Student: How does a binder grip a surface made mostly of beta strands, where aromatic rings that favor burial lie among charged and amide side chains that need water or polar partners? That is the problem posed by this DUF3127 domain-containing protein from Gammaproteobacteria.

The target sequence is: MAYQASGRLHKIFDTEQKSANFQAREFVIEVQDGQYPQMIKFQLVQDKCNLIDGFSEGDMIDVDFDLRGREWNERFFTNLQAWRISHAGEASGGGAASGAASGPASGAAPAGGGAASGDFDDDIPF

The starting design, a helical minibinder of 73 residues, is: REAFRRQLMIVFSEEEAEAIAEDFSDEDGAELARLRERLEAEFERRGGRISAYDAYNEMRDRFMDFPERRRNQ

Modelled complex:
């Protein structure tokens, strides 16, 4: 079963080598509620421990995870086991590239009618 | 209880392992260690047909079944 949560990466803990063959790592995100911020701890296990290496505290991230839980003596152990992490609003699409395409040539196309505006641009030494 | 807790901590947190191990002995810990060895051998035999992620979670599940059986004795 797969779930996703989004928040600000708040804390990254060091990888713990549990044994020769098993390792785990934890991190915490802050889920913005506006009224009640929530500090949510996630676990990375085994080869997934490296997923957080490309991120820094303060980053807004999306976390895909599984719910893992067990009961012992009416105590409930719940782990959020992350298996994919990505930046929130990943790769702002092609929007940033389109902003770079607005060259000055397109703005000057109607130069015949815009002589006054064209001259002002040249006369204003900003 | 120490030996039991140490085996649990391979795939459980210290807090979880302490809670579970509270009622168990070092002899119980030795039995859990043998279960771990058997499971690791099984994972090796399955090779690439089981991911490291799935092996971790299967061991957690099997480690929880052990103390449940012991508690009910």

Tutor: It has to cover the rings without stranding the polar groups. Every structure here is modelled, and every verdict on binding is a prediction drawn from that model, not a measurement.

Student: What does M64->F do in the binder's helix 4?

Tutor: Predicted binding is about unchanged, so the starting design remains the running best. Both side chains rest against target R70 and W72, and the ring apparently adds nothing to methionine's coverage.

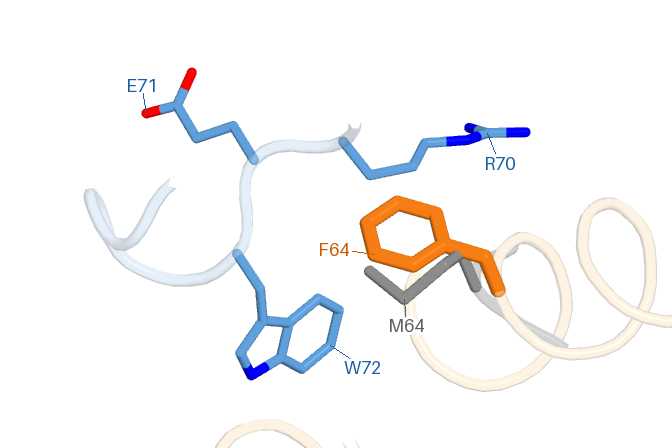
M64->F beside target R70, E71 and W72, with the old side chain gray, the new one orange and target residues blue. Dashes in these pictures mark polar contacts in a single prediction; a bond that most other predictions lack is treated as absent in the text.

Student: And E37->A + R60->Y?

Tutor: That candidate is a large predicted loss. Binder E37 in helix 3 has no lasting target contact, and R60 in helix 4 only grazes target N79. The variant cannot be placed reliably, and neither substitution can be blamed alone.

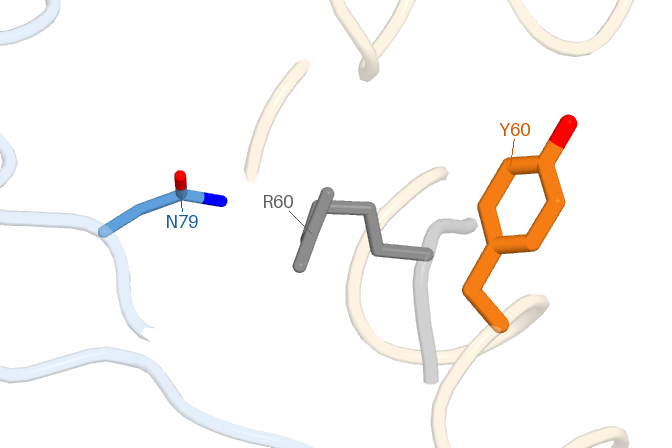
R60->Y overlaid on the earlier pose, near target N79.

Student: What about Y56->I in helix 4?

Tutor: It brings a large predicted loss. Tyrosine lies against target F22, V45 and Q46 and hydrogen bonds to Q43, whereas isoleucine yields no dependable complex. A short, branched side chain probably cannot span that patch, and it has no hydroxyl.

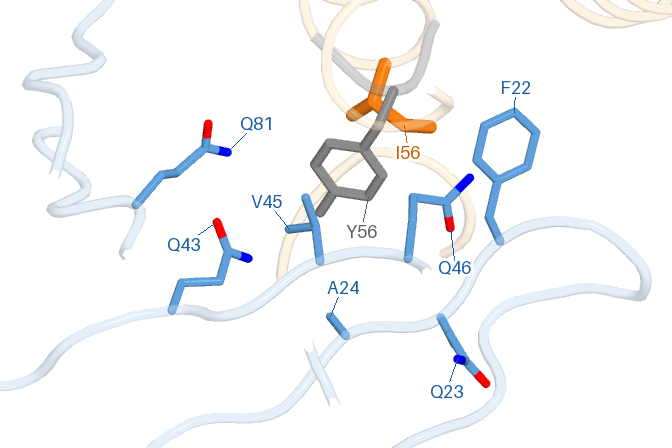
Y56->I overlaid on the earlier pose, near target F22, Q43, V45 and Q46.

Student: How does R60->Q fare?

Tutor: A large predicted gain makes it the running best. Where arginine merely brushes target N79, glutamine hydrogen bonds to target R68 and R70, plausibly replacing charge repulsion with a neutral acceptor. Elsewhere, binder F12 reaches target R70, and binder E15 forms a salt bridge to target R75 and touches F77. Binder Y56 loses its bond to target Q43.

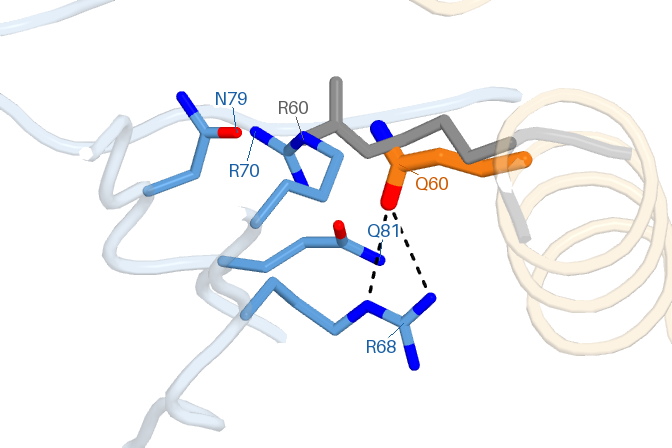
R60->Q with target R68, R70, N79 and Q81.

Student: What follows from E16->Q in helix 2?

Tutor: A predicted loss. Glutamine still touches target F77 but gives up glutamate's packing and salt bridge with target R70, suggesting that the charge matters. The new contacts of binder F12 and E15 also disappear.

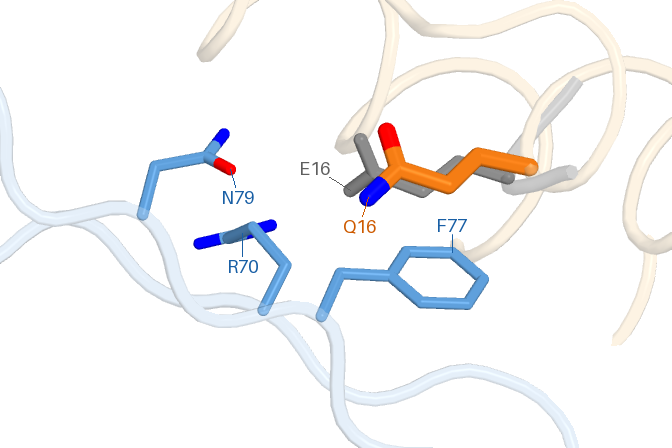
E16->Q with target R70, F77 and N79.

Student: And D23->E + D54->E?

Tutor: The pair gives a predicted gain and is carried forward. In helix 2, binder E23 keeps aspartate's hydrogen bond to target N73 and, being longer, also leans on target W72. Position 54 in helix 4 makes no stable target contact either way, and binder E15 leaves target F77. The added reach at 23 may explain the gain, but the substitutions are not separated.

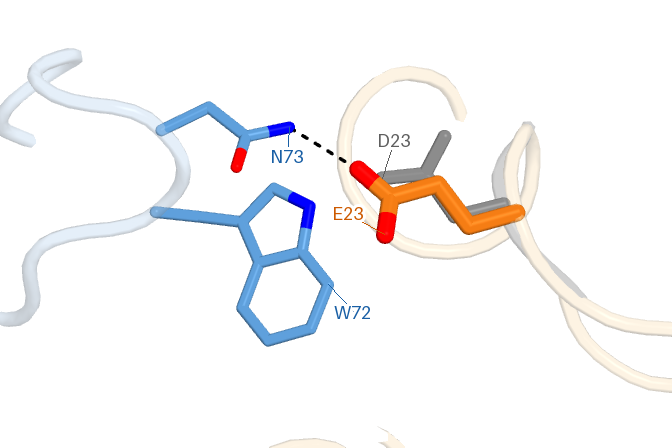
D23->E with target W72 and N73.

Student: What does S13->P do?

Tutor: The predicted loss is large, with no trustworthy pose. Binder S13 sits in a loop without a consistent target partner, so contacts do not explain this. Proline might distort the neighboring backbone, where binder F12 hydrogen bonds to target K18.

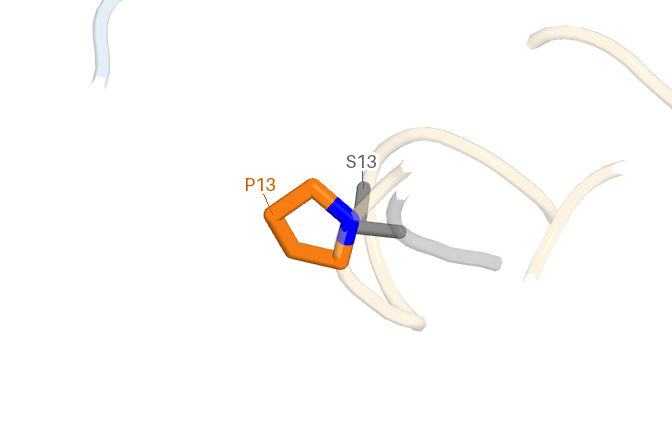
S13->P, with no target residue close enough to draw.

Student: How does E16->Q fare on the present running best?

Tutor: Here it is a large predicted loss. Again the salt bridge and packing with target R70 go while contact with F77 stays, and binder F12 also parts from that arginine.

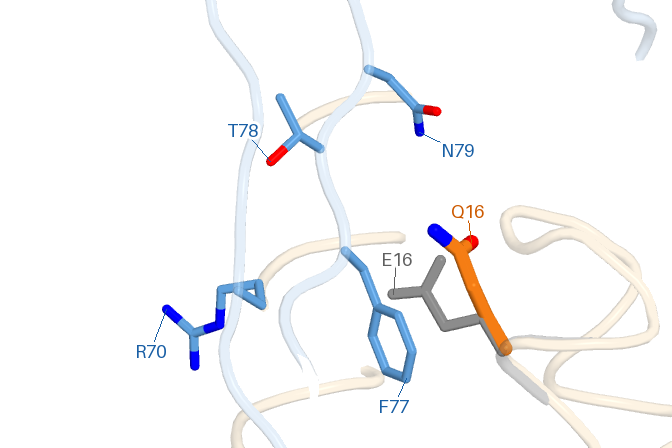
E16->Q with target R70, F77, T78 and N79.

Student: And E16->D?

Tutor: This too is a large predicted loss. Aspartate keeps the charge and touches target F77, yet misses R70, so the position seems to need length as well. Binder I20 gains contact with target F77, but binder A19 loses its backbone bond to target W72, and binder E23 slips off that ring.

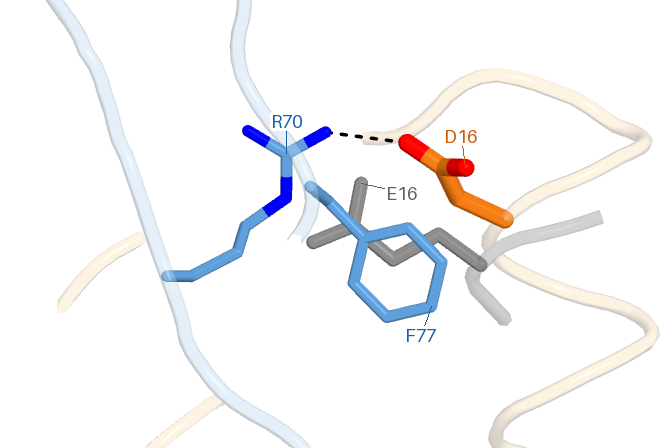
E16->D with target R70 and F77.

Student: What about E23->D + E40->R?

Tutor: Together they cause a large predicted loss. Binder D23 holds target N73 but no longer covers W72. In helix 3, binder E40 rests on target F22, whereas arginine only skims N21. Either lost aromatic contact could contribute.

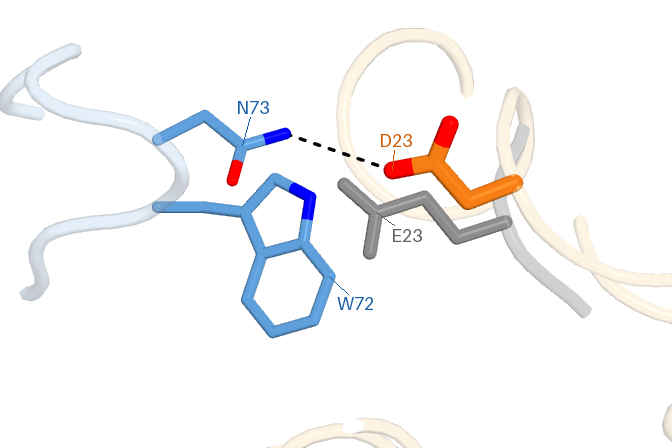
E23->D with target W72 and N73.

Student: And I10->V + E15->K?

Tutor: A large loss is predicted, and the placement becomes uncertain. Valine shortens binder I10 in helix 1, which meets target S19 and F22. Lysine reverses the charge of binder E15 in helix 2, the partner of target R75. Their shares of the loss are unknown.

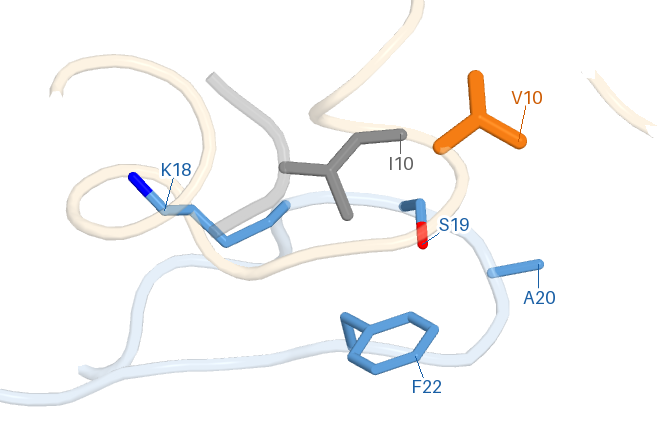
I10->V overlaid on the earlier pose, near target K18, S19 and F22.

Student: What happens with Y53->R in helix 4?

Tutor: It suffers a large predicted loss. Tyrosine nestles among target V45, K48, Q81 and W83, hydrogen bonding to D66 and to both the side chain and backbone of Q81. Arginine gives no reliable complex, perhaps because a flexible cation cannot stand in for that ring.

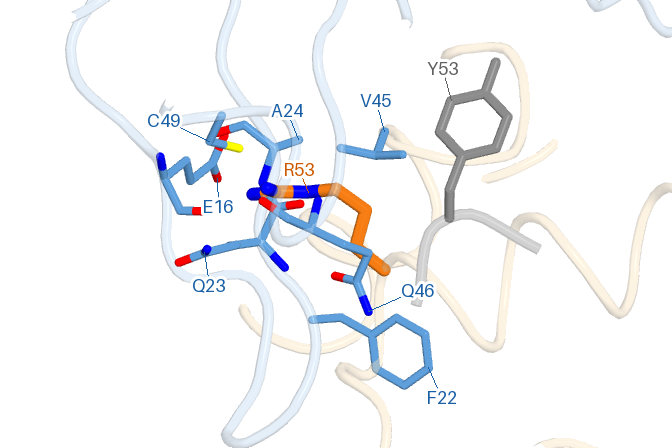
Y53->R overlaid on the earlier pose, near target F22, V45 and Q46.

Student: And Y53->M?

Tutor: Another large predicted loss, again without a settled pose. Methionine lacks the ring and hydroxyl, so hydrophobicity alone appears insufficient.

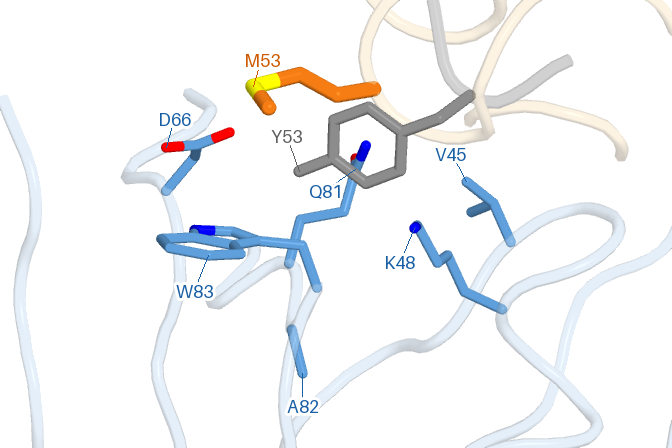
Y53->M overlaid on the earlier pose, near target V45, K48, D66, Q81 and W83.

Student: How about E23->R?

Tutor: The prediction is a large loss. Glutamate engages target W72 and N73, while arginine leaves no convincing arrangement. A positive charge may be unwelcome near target R75.

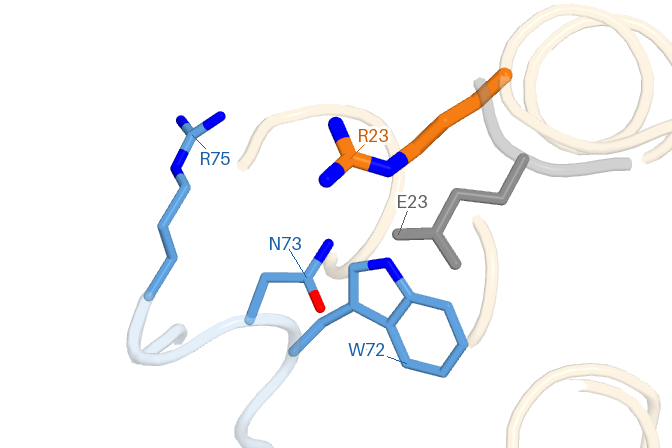
E23->R overlaid on the earlier pose, near target W72, N73 and R75.

Student: What does E15->L do?

Tutor: It produces a large predicted loss and an unresolved binding position. Leucine cannot make glutamate's salt bridge to target R75, which suggests that this acid matters in its own right.

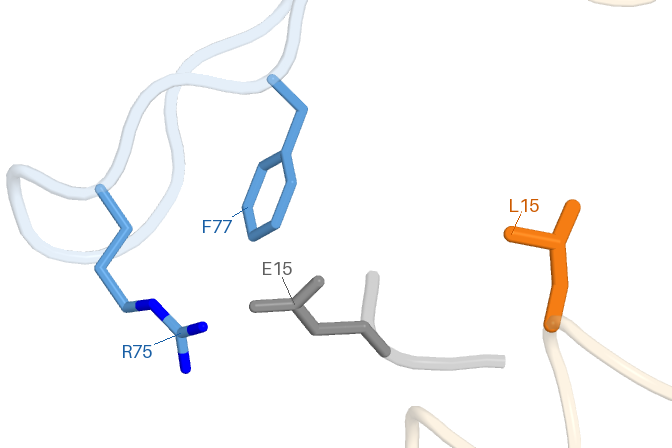
E15->L overlaid on the earlier pose, near target R75 and F77.

Student: And A19->V in helix 2?

Tutor: That is a predicted loss. Valine presses against target R75 and F77, but alanine's backbone hydrogen bond to target W72 is gone. The branched side chain may crowd this close approach or suit the helix less well.

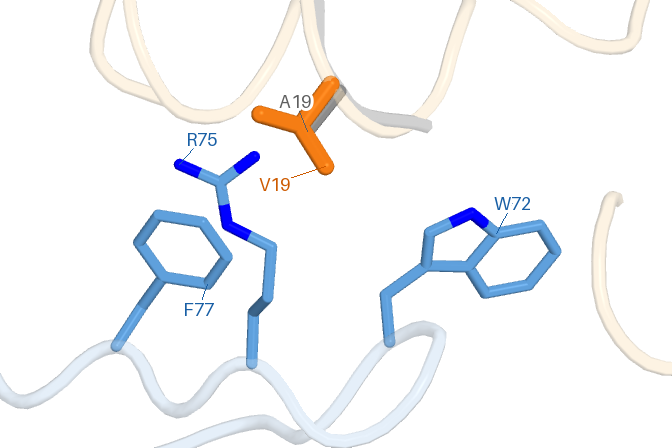
A19->V with target W72, R75 and F77.

Student: What about P67->A in helix 4?

Tutor: With a predicted gain, it becomes the running best. Both residues touch target W72. Binder E23 adds a hydrogen bond to that tryptophan while binder A19 loses its own, and binder Y53 releases the side chain of target Q81 from hydrogen bonding but keeps the backbone bond. These trades do not clearly explain the gain; removing proline may relax the helix.

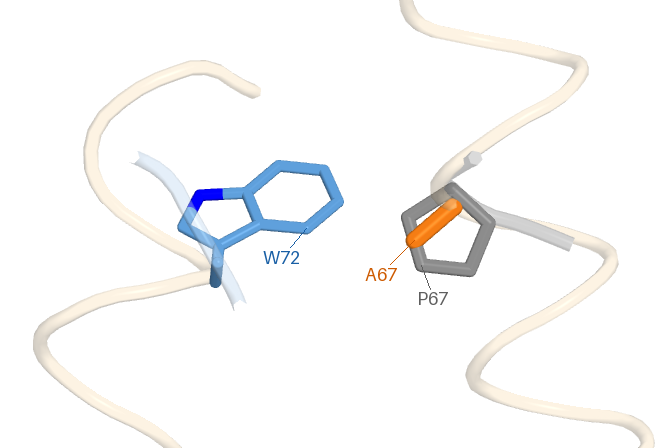
P67->A with target W72.

Student: How does Y53->W fare?

Tutor: It shows a large predicted loss. Tryptophan still meets target V45, K48 and Q81 and hydrogen bonds to Q81, but loses contact with W83 and the bonds to D66 and the Q81 backbone. The site seems to need tyrosine's particular shape and hydroxyl.

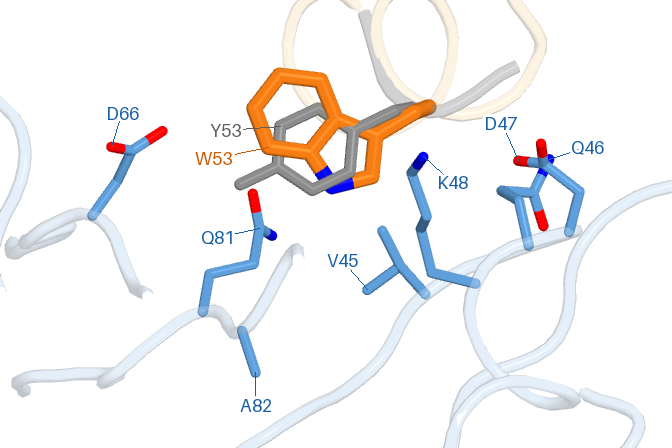
Y53->W with target V45, K48, D66 and Q81.

Student: And M64->F on the present running best?

Tutor: The prediction is essentially level, so methionine stays. Either residue covers target R70 and W72. Binder E15 and A19 gain contact with target F77, while binder E16 loses its packing against target R70.

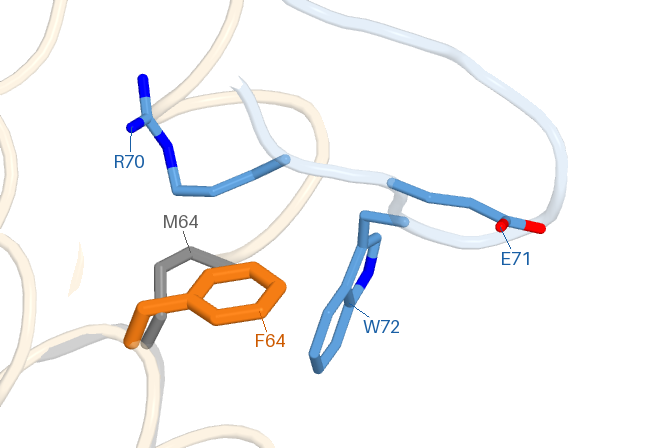
M64->F with target R70, E71 and W72.

Student: Which design is best overall?

Tutor: The one carrying D23->E + D54->E + R60->Q + P67->A, a large predicted gain over the start with a confidently modelled interface.

Its sequence is: REAFRRQLMIVFSEEEAEAIAEEFSDEDGAELARLRERLEAEFERRGGRISAYEAYNEMQDRFMDFAERRRNQ

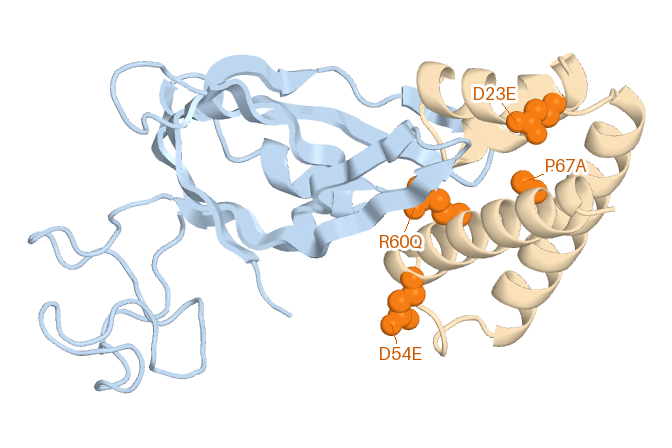
The final complex, with the target pale blue, the binder pale orange and side chains that differ from the start as orange spheres.

Student: So what does this target want from a binder?

Tutor: The predictions favor acids and neutral acceptors facing its arginines: binder E15 for target R75, binder E16 for target R70, and binder Q60 and D61 for target R68. They favor tyrosine at binder 53, between target V45, D66, Q81 and W83, and at 56, over target F22, V45 and Q46.

They also favor keeping the target's rings covered. Binder I10, E40 and M59 help cover target F22, while binder I20, E23, F24, M64 and A67 surround target W72, with phenylalanine an equal option at 64. They argue against positive charge at binder 23 or 60, removing the acid at 15 or 16, shortening 16, valine at 19, and proline at 13 or 67.